A nanobody against a bacterial YqcC family protein

We start with a 125-residue nanobody, modelled with its three binding loops, CDR1 to CDR3, and part of its framework against a bacterial YqcC family protein.

The target sequence: MTTRNPREQLEMIETELRHLGLLAGPIQPAEIVSSAFGMAAMSFEQWLVKVFLPRAYEASYKNQWPPQSQVGIAAIRNFDGQDEYASLVTLLCEFDQIAEAYSRQYATT

The starting nanobody: EVQLQASGGGFVQPGGSLRLSCAASGYTSSIFAIGWFRQAPGKEREFVSAISSIWPIETYYADSVKGRFTISRDNSKNTVYLQMNSLRAEDTATYYCAPLYLTRSGFRPDESDYWGQGTQVTVSS

Predicted complex (target, then binder):
């Protein structure tokens, strides 16, 4: 487990998304998705910004973590062979580890 | 690669209920969602419902089935269910489950492979 808590990790992810030009301005509330097939305009990068990041910040404030997180695996597959995204991929993989560790902490009775 | 198997179809009267199952096996770690699609004779395949495979977990419904169909997932059995209530004649179709991927070029179903055999649902008076 890294030394960062989940919120600190999300802040690093946000900074990298801004560095890559994928996020500008304030983080908006998570988009409500009405149709999986009709989402042709939502790329993986857009999903990270419009859905994942807002939901993950909500989780960080509520200490409500997923028992499994696979955003890092998805990032590896989506950015395979693209060095400019290597830092983002690393940060997302670390988030999966951190979130799962925190989920175990808060899931035990 | 993931292999999906749809089952649970049958004959029902209008207003009846059926529960479809989609059992997944194989490698699932890159799938964004598992979706249900249907195709009636002479019509294009259409989206019915989907549930996310990666967190955050969301459910999705076509307008034509909202309020009547419920999608759910049993992670212990690696199975997705579609509960179909208040069935109508226009719900008659072959139902397929398929992996859905979210890619850099947009959301796409994998057109090539993991739709399974489909399961027939027939709603007739």
């Amino acid at each position: 487990m890294t030394t960062r808590n989940p919120r600190e990790q999300l802040e690093m992810i946000e900074t990298e998304l801004r560095h890559l030009g994928l996020l500008a301005g304030p983080i908006q509330p998570a988009e409500i998705v009405s149709s999986a097939f009709g989402m042709a305009a939502m790329s993986f990068e857009q999903w990270l910004v419009k859905v994942f990041l807002p939901r993950a910040y909500e989780a960080s404030y509520k200490n409500q973590w997923p028992p499994q997180s696979q955003v890092g695996i998805a990032a590896i597959r989506n950015f395979d062979g693209q060095d400019e995204y290597a830092s983002l991929v690393t940060l997302l993989c670390e988030f999966d580890q951190i979130a799962e560790a925190y989920s175990r902490q808060y899931a035990t009775t | 690669e993931v292999q999906l198997q749809a089952s649970g179809g049958g004959f029902v009267q209008p207003g009846g209920s059926l529960r479809l199952s989609c059992a997944a096996s194989g490698y699932t770690s890159s799938i964004f969602a598992i979706g249900w699609f249907r195709q009636a004779p002479g019509k294009e395949r259409e989206f019915v419902s989907a549930i996310s495979s990666i967190w955050p977990i969301e459910t999705y419904y076509a307008d034509s089935v909202k309020g009547r169909f419920t999608i759910s997932r049993d992670n212990s059995k690696n199975t997705v269910y579609l509960q179909m209530n208040s069935l109508r004649a226009e719900d008659t179709a072959t139902y397929y489950c398929a992996p859905l991927y979210l890619t850099r070029s947009g959301f796409r179903p994998d057109e090539s492979d993991y739709w399974g055999q489909g399961t027939q649902v027939t709603v007739s008076s």

Numbering is sequential along each chain and follows no antibody scheme. Every structure here is computed, and every statement about binding is inferred from those structures, with nothing measured.

In CDR2, the binder's Trp55 lies among the target's Phe52, Ala56, Ala59, Pro66 and Phe95. Its neighbor Pro56 meets target Trp47, Phe52 and Arg55, and binder Glu58 forms a salt bridge with that arginine. Phe32 of CDR1 and Leu102 of CDR3 also rest against target Trp47, while the framework covers target Val33, Ser35 and Ala36. All mutations are in the binder, and each variant is built from and compared with the best design so far, which I call the reference.

1. If I had to sum up arginine in place of Ser105, in CDR3, the prediction would be neutral. Both side chains only graze target Ala40, so the added length and charge seem to find no partner. We keep the starting design.

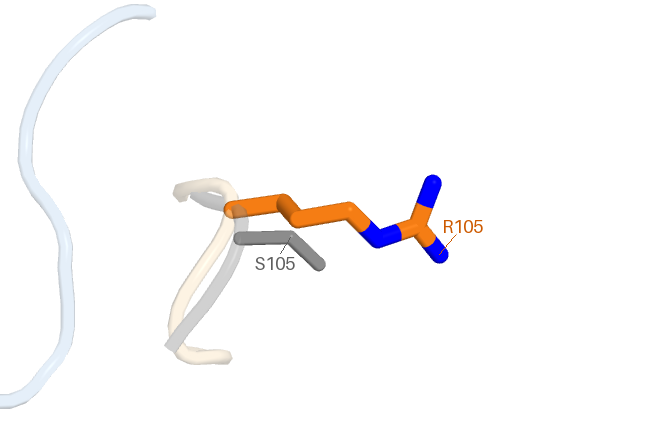
Arginine in place of Ser105, with no target residue near enough to draw; in all close-ups the old side chain is gray, the new one orange and any target residues blue. Here and below, any dashes link polar atoms that lie close in one sampled model; the text goes by what most predictions agree on, which may be fewer bonds.

2. Consider leucine in place of Ser30, in CDR1, with glycine in place of Ser105: together they improve predicted binding. Ser30 only brushes target Arg77, whereas leucine lies against Gln70, Ile73, Ala74 and Arg77. Gly105 remains at the fringe, near target Ala41. The new nonpolar contact is a plausible explanation, though this variant cannot separate the mutations. Both go into the reference.

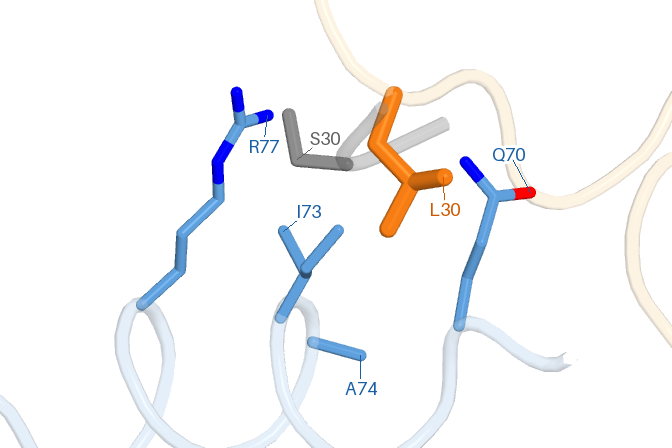
Leucine in place of Ser30, with target Gln70, Ile73, Ala74 and Arg77.

3. Against the reference, the variant with serine in place of Glu58 in CDR2 and methionine in place of Phe107 in CDR3 about ties on predicted affinity. Serine gives up the salt bridge to target Arg55, and position 107 moves from target Phe37 to Met39. Either the bridge is dispensable here or methionine compensates. Neither mutation is kept.

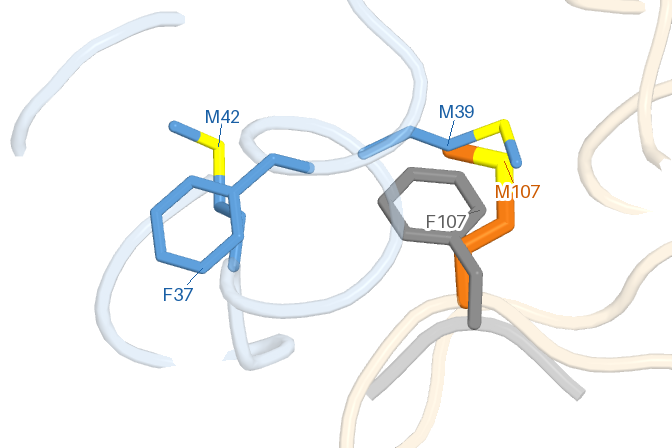
Methionine in place of Phe107, with target Phe37, Met39 and Met42.

4. Taken on its own, glutamine in place of Ser29, in CDR1, appears neutral for predicted binding. Serine just reaches target Arg77, and glutamine makes no lasting contact. A distant hydrogen bond, from binder Lys66 to target Ser34, brings no clear gain. The reference stays.

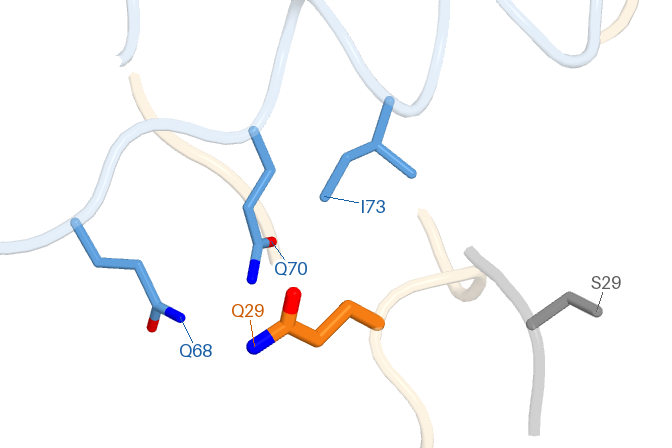
Glutamine in place of Ser29, the old binder laid onto the new pose, with target Gln68, Gln70 and Ile73.

5. With leucine in place of Pro56 in CDR2 and tyrosine in place of Phe107, predicted affinity falls sharply. In the reference, proline fits against target Trp47, Phe52 and Arg55, and Phe107 against Phe37; this variant cannot be placed reliably at all. Proline's ring may hold the loop in shape, but either mutation could be responsible. We drop both.

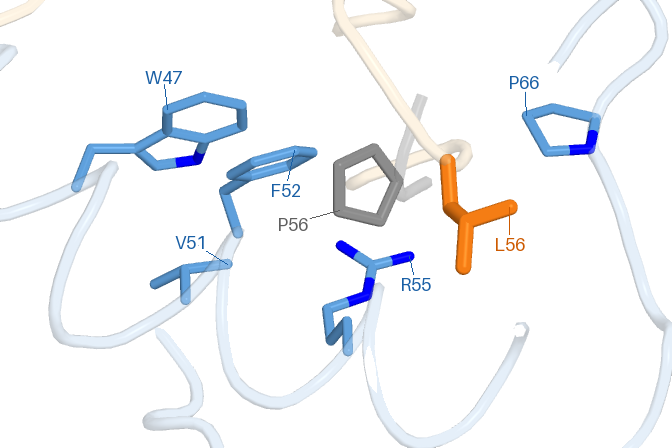
Leucine in place of Pro56, with target Trp47, Val51, Phe52, Arg55 and Pro66.

6. Note that with glycine in place of Arg108, in CDR3, the binder is expected to bind less well. Neither residue keeps a contact with the target, so the contacts offer little explanation. Glycine allows more backbone freedom and may loosen the loop. Arg108 stays.

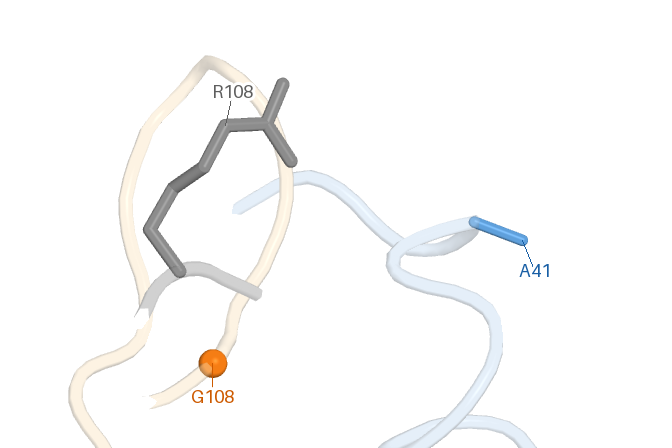
Glycine in place of Arg108, with target Ala41.

7. In a word, the prediction for tyrosine in place of Leu102, in CDR3, is worse. Tyrosine keeps leucine's contacts with target Phe44 and Trp47 and the backbone hydrogen bond to Asn78, and it also reaches Met39. Elsewhere, binder Leu30 slips from target Gln70 and Ala74. Perhaps the hydroxyl suits this nonpolar spot poorly, but the contacts don't settle it. We keep leucine.

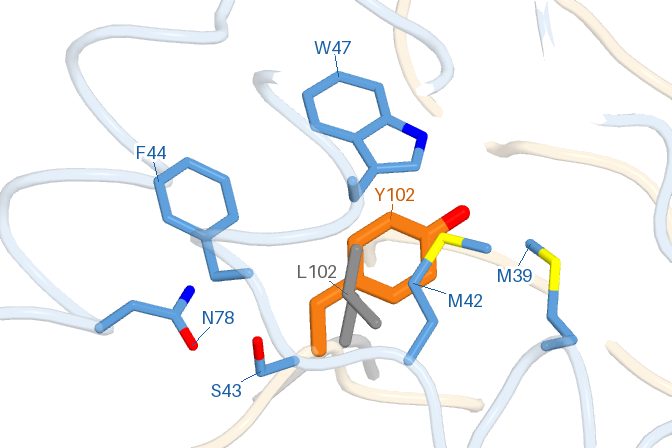
Tyrosine in place of Leu102, with target Met39, Met42, Ser43, Phe44, Trp47 and Asn78.

8. Consider methionine in place of Phe32 in CDR1 with glutamate in place of Thr103 in CDR3, a pair that greatly worsens predicted binding. Phe32 rests on target Trp47, and Thr103 shares a backbone hydrogen bond with target Phe44. Once they change, no trustworthy binding arrangement emerges. The lost aromatic ring, the new charge or both could be the cause, and neither mutation is kept.

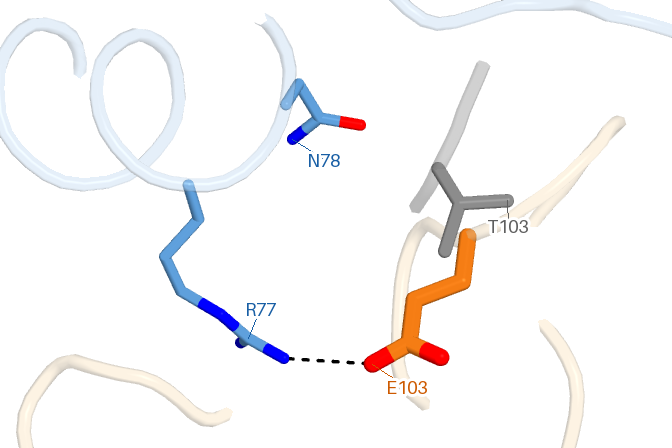
Glutamate in place of Thr103, with target Arg77 and Asn78.

9. Against the reference, arginine in place of Leu30 loses on predicted affinity. Leucine's contacts with target Gln70, Ile73, Ala74 and Arg77 give way to a backbone hydrogen bond with Arg77. A positive side chain is probably a poor match for a partly nonpolar patch that already has an arginine. New framework contacts do not make up the difference, so Leu30 remains.

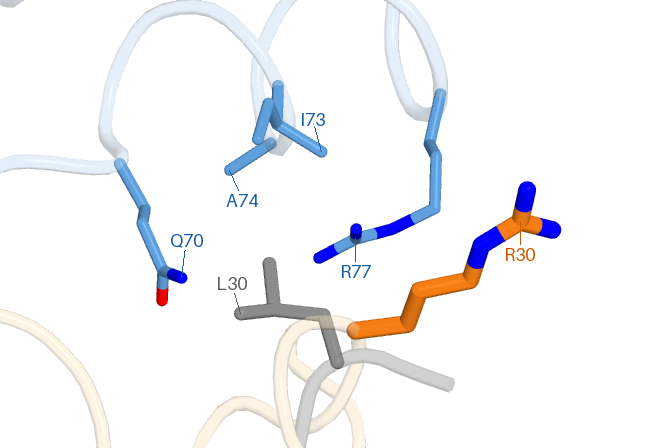
Arginine in place of Leu30, with target Gln70, Ile73, Ala74 and Arg77.

10. Taken together, threonine in place of Ala50 in CDR2 and isoleucine in place of Arg108 appear to leave predicted binding about the same. Position 50 trades target Phe37 for Met39, and position 108 still makes no lasting contact. This suggests that glycine's trouble at 108 is something other than the missing charge, although threonine could mask a loss. The reference is unchanged.

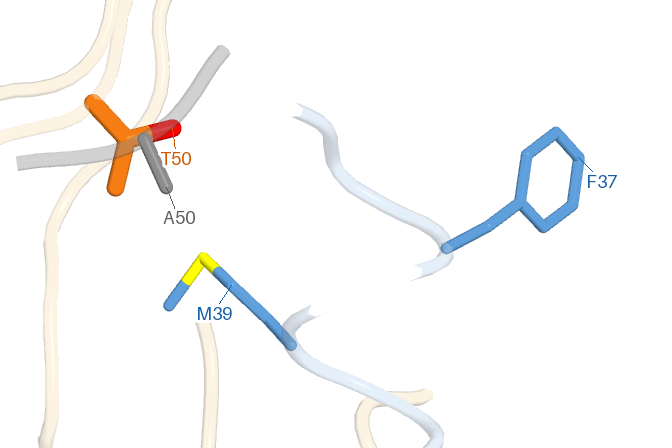
Threonine in place of Ala50, with target Phe37 and Met39.

11. Following leucine in place of Trp55, in CDR2, predicted affinity drops steeply. Tryptophan spans target Phe52, Ala56, Ala59, Pro66 and Phe95, and with leucine the model finds no convincing way to seat the binder. Leucine is nonpolar too, so the size and flat shape of the ring system probably matter. Trp55 stays.

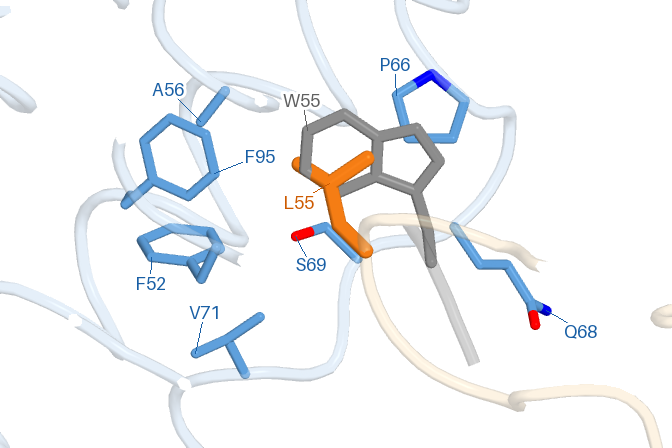
Leucine in place of Trp55, with target Phe52, Ala56, Pro66, Gln68, Ser69, Val71 and Phe95.

12. With phenylalanine in place of Gly106, in CDR3, the binder is predicted to bind more weakly. Glycine skims target Ala41, Met42 and Ser43. The ring gains a firmer contact with Met42, but binder Leu102 loses its backbone hydrogen bond to target Asn78. The loop may need glycine's small size or flexibility here, and we keep it.

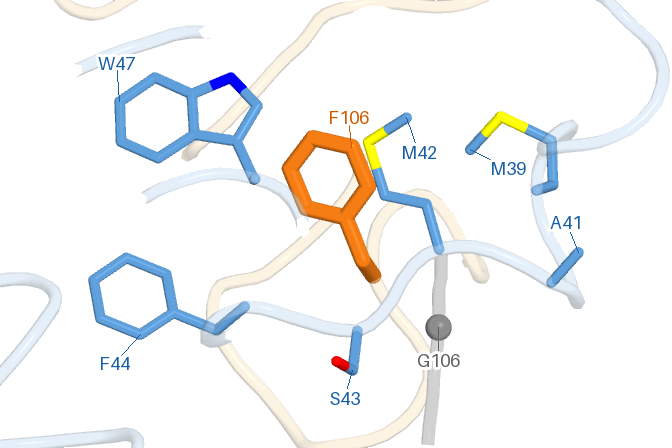
Phenylalanine in place of Gly106, with target Met39, Ala41, Met42, Ser43, Phe44 and Trp47.

13. If I had to sum up phenylalanine in place of Leu102 with leucine in place of Phe107, the prediction would be better. Phe102 lies against target Ser43, Phe44 and Trp47, without the former hydrogen bond to Asn78. Position 107 leaves target Phe37 for Met39, making both a nonpolar contact and a backbone hydrogen bond. Framework Ala62 and Lys66 gain hydrogen bonds to target Ser34, while binder Thr103 loses its bond to target Phe44 and binder Arg104 its salt bridge to target Glu45. The new fit seems to outweigh those losses, though neither mutation can claim the credit alone. Both enter the reference.

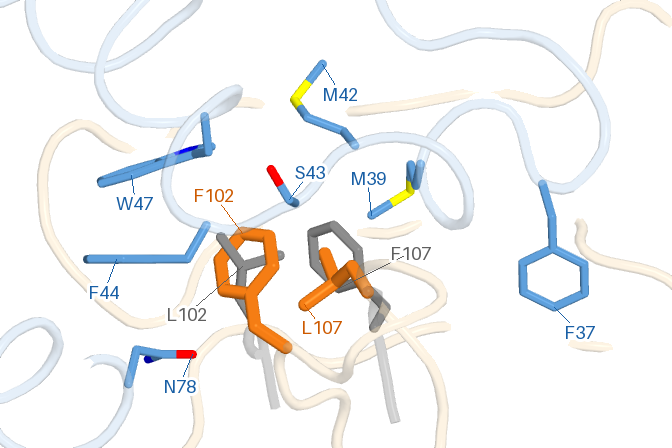
Phenylalanine in place of Leu102 and leucine in place of Phe107, with target Phe37, Met39, Met42, Ser43, Phe44, Trp47 and Asn78.

14. Consider glycine in place of Leu30, which worsens predicted binding. Leucine covers target Ile73, Ala74 and Arg77, whereas glycine only grazes Gln70 and Ile73. The framework's hydrogen bonds to target Ser34 also disappear. Together with the arginine result, this suggests that the patch rewards nonpolar bulk. We keep Leu30.

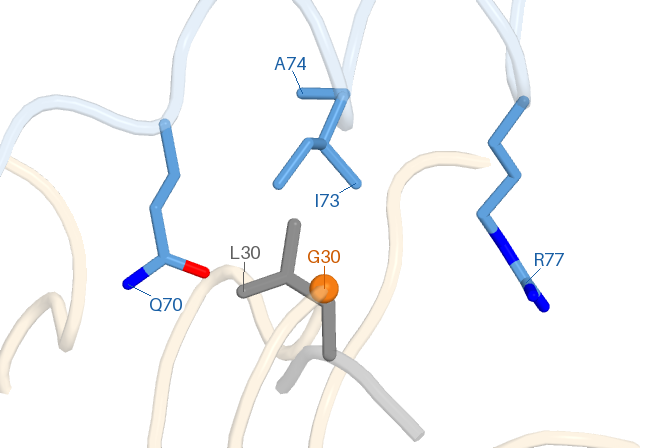
Glycine in place of Leu30, with target Gln70, Ile73, Ala74 and Arg77.

15. Against the reference, aspartate in place of Phe102 loses heavily on predicted affinity. The contacts with target Ser43, Phe44 and Trp47 vanish, aspartate merely brushes Asn78, and the binder shifts position. A short, charged side chain is presumably costly to bury against aromatic rings. Phe102 stays.

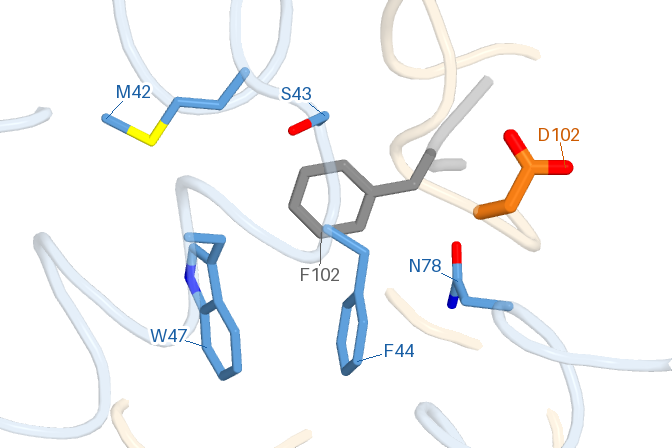
Aspartate in place of Phe102, with target Met42, Ser43, Phe44, Trp47 and Asn78.

16. Taken on its own, isoleucine in place of Ala50 appears to favor binding in the model. Alanine touches target Met39, and isoleucine reaches Ala36 as well. Around it, binder Phe32 gains target Met39, and binder Phe47 moves from target Ala36 and Met39 to Ala40. The larger nonpolar side chain probably fills space that alanine leaves open. This becomes the reference.

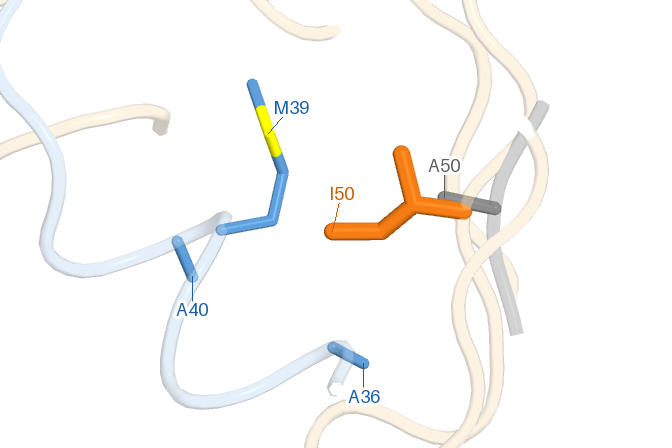
Isoleucine in place of Ala50, with target Ala36, Met39 and Ala40.

17. Following leucine in place of Glu58, predicted affinity decreases sharply. The salt bridge to target Arg55 goes, leucine makes only glancing contact with Val51 and Arg55, and binder Leu30 loses part of its hold. Serine also gives up this bridge in variant 3 and ties, albeit with a second mutation and an earlier reference. So the missing bridge may be only part of the story, with a nonpolar group beside the arginine adding a cost. Glu58 stays.

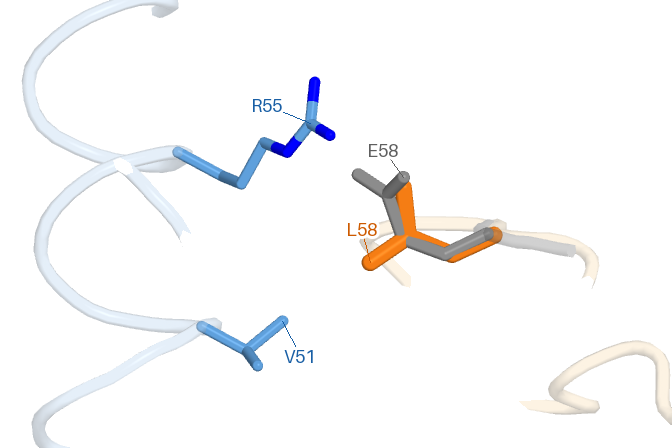
Leucine in place of Glu58, with target Val51 and Arg55.

The best design overall is variant 16, which carries Leu30, Ile50, Phe102, Gly105 and Leu107. It is predicted to bind far better than the starting design, and its interface is modelled with confidence.

The final sequence: EVQLQASGGGFVQPGGSLRLSCAASGYTSLIFAIGWFRQAPGKEREFVSIISSIWPIETYYADSVKGRFTISRDNSKNTVYLQMNSLRAEDTATYYCAPLYFTRGGLRPDESDYWGQGTQVTVSS

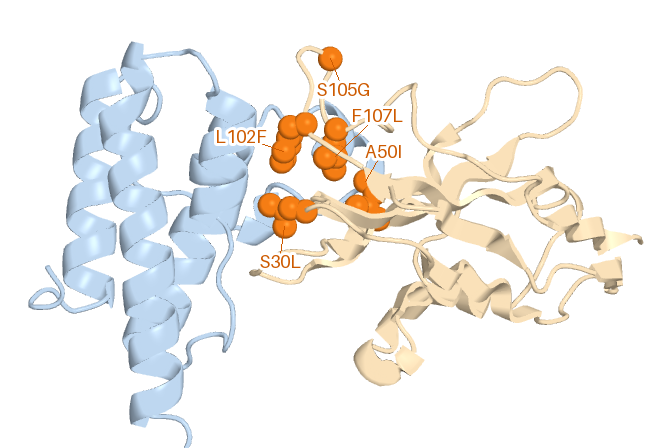
The whole final complex, with the target pale blue, the binder pale orange and side chains that differ from the start as orange spheres.

So what does this target want? The predictions favor well-fitted nonpolar side chains on several patches. Binder position 55 wants tryptophan against the target surface lined by Phe52, Pro66 and Phe95. Position 102 wants phenylalanine or leucine against target Phe44 and Trp47, and position 30 wants leucine over target Ile73 and Ala74. Around target Ala36, Met39 and Ala40, the preference is for isoleucine at 50 and, in company with Phe102, leucine at 107. Beside target Arg55, glutamate at 58 is the safest choice. Pro56, Phe32 and Thr103 are prudent to keep, although each is changed only as part of a pair.

The predictions disfavor arginine or glycine at 30, aspartate or tyrosine at 102, leucine at 55 or 58, a bulky ring at 106 and glycine at 108. Longer polar side chains at the fringe positions 29 and 105 offer no expected gain.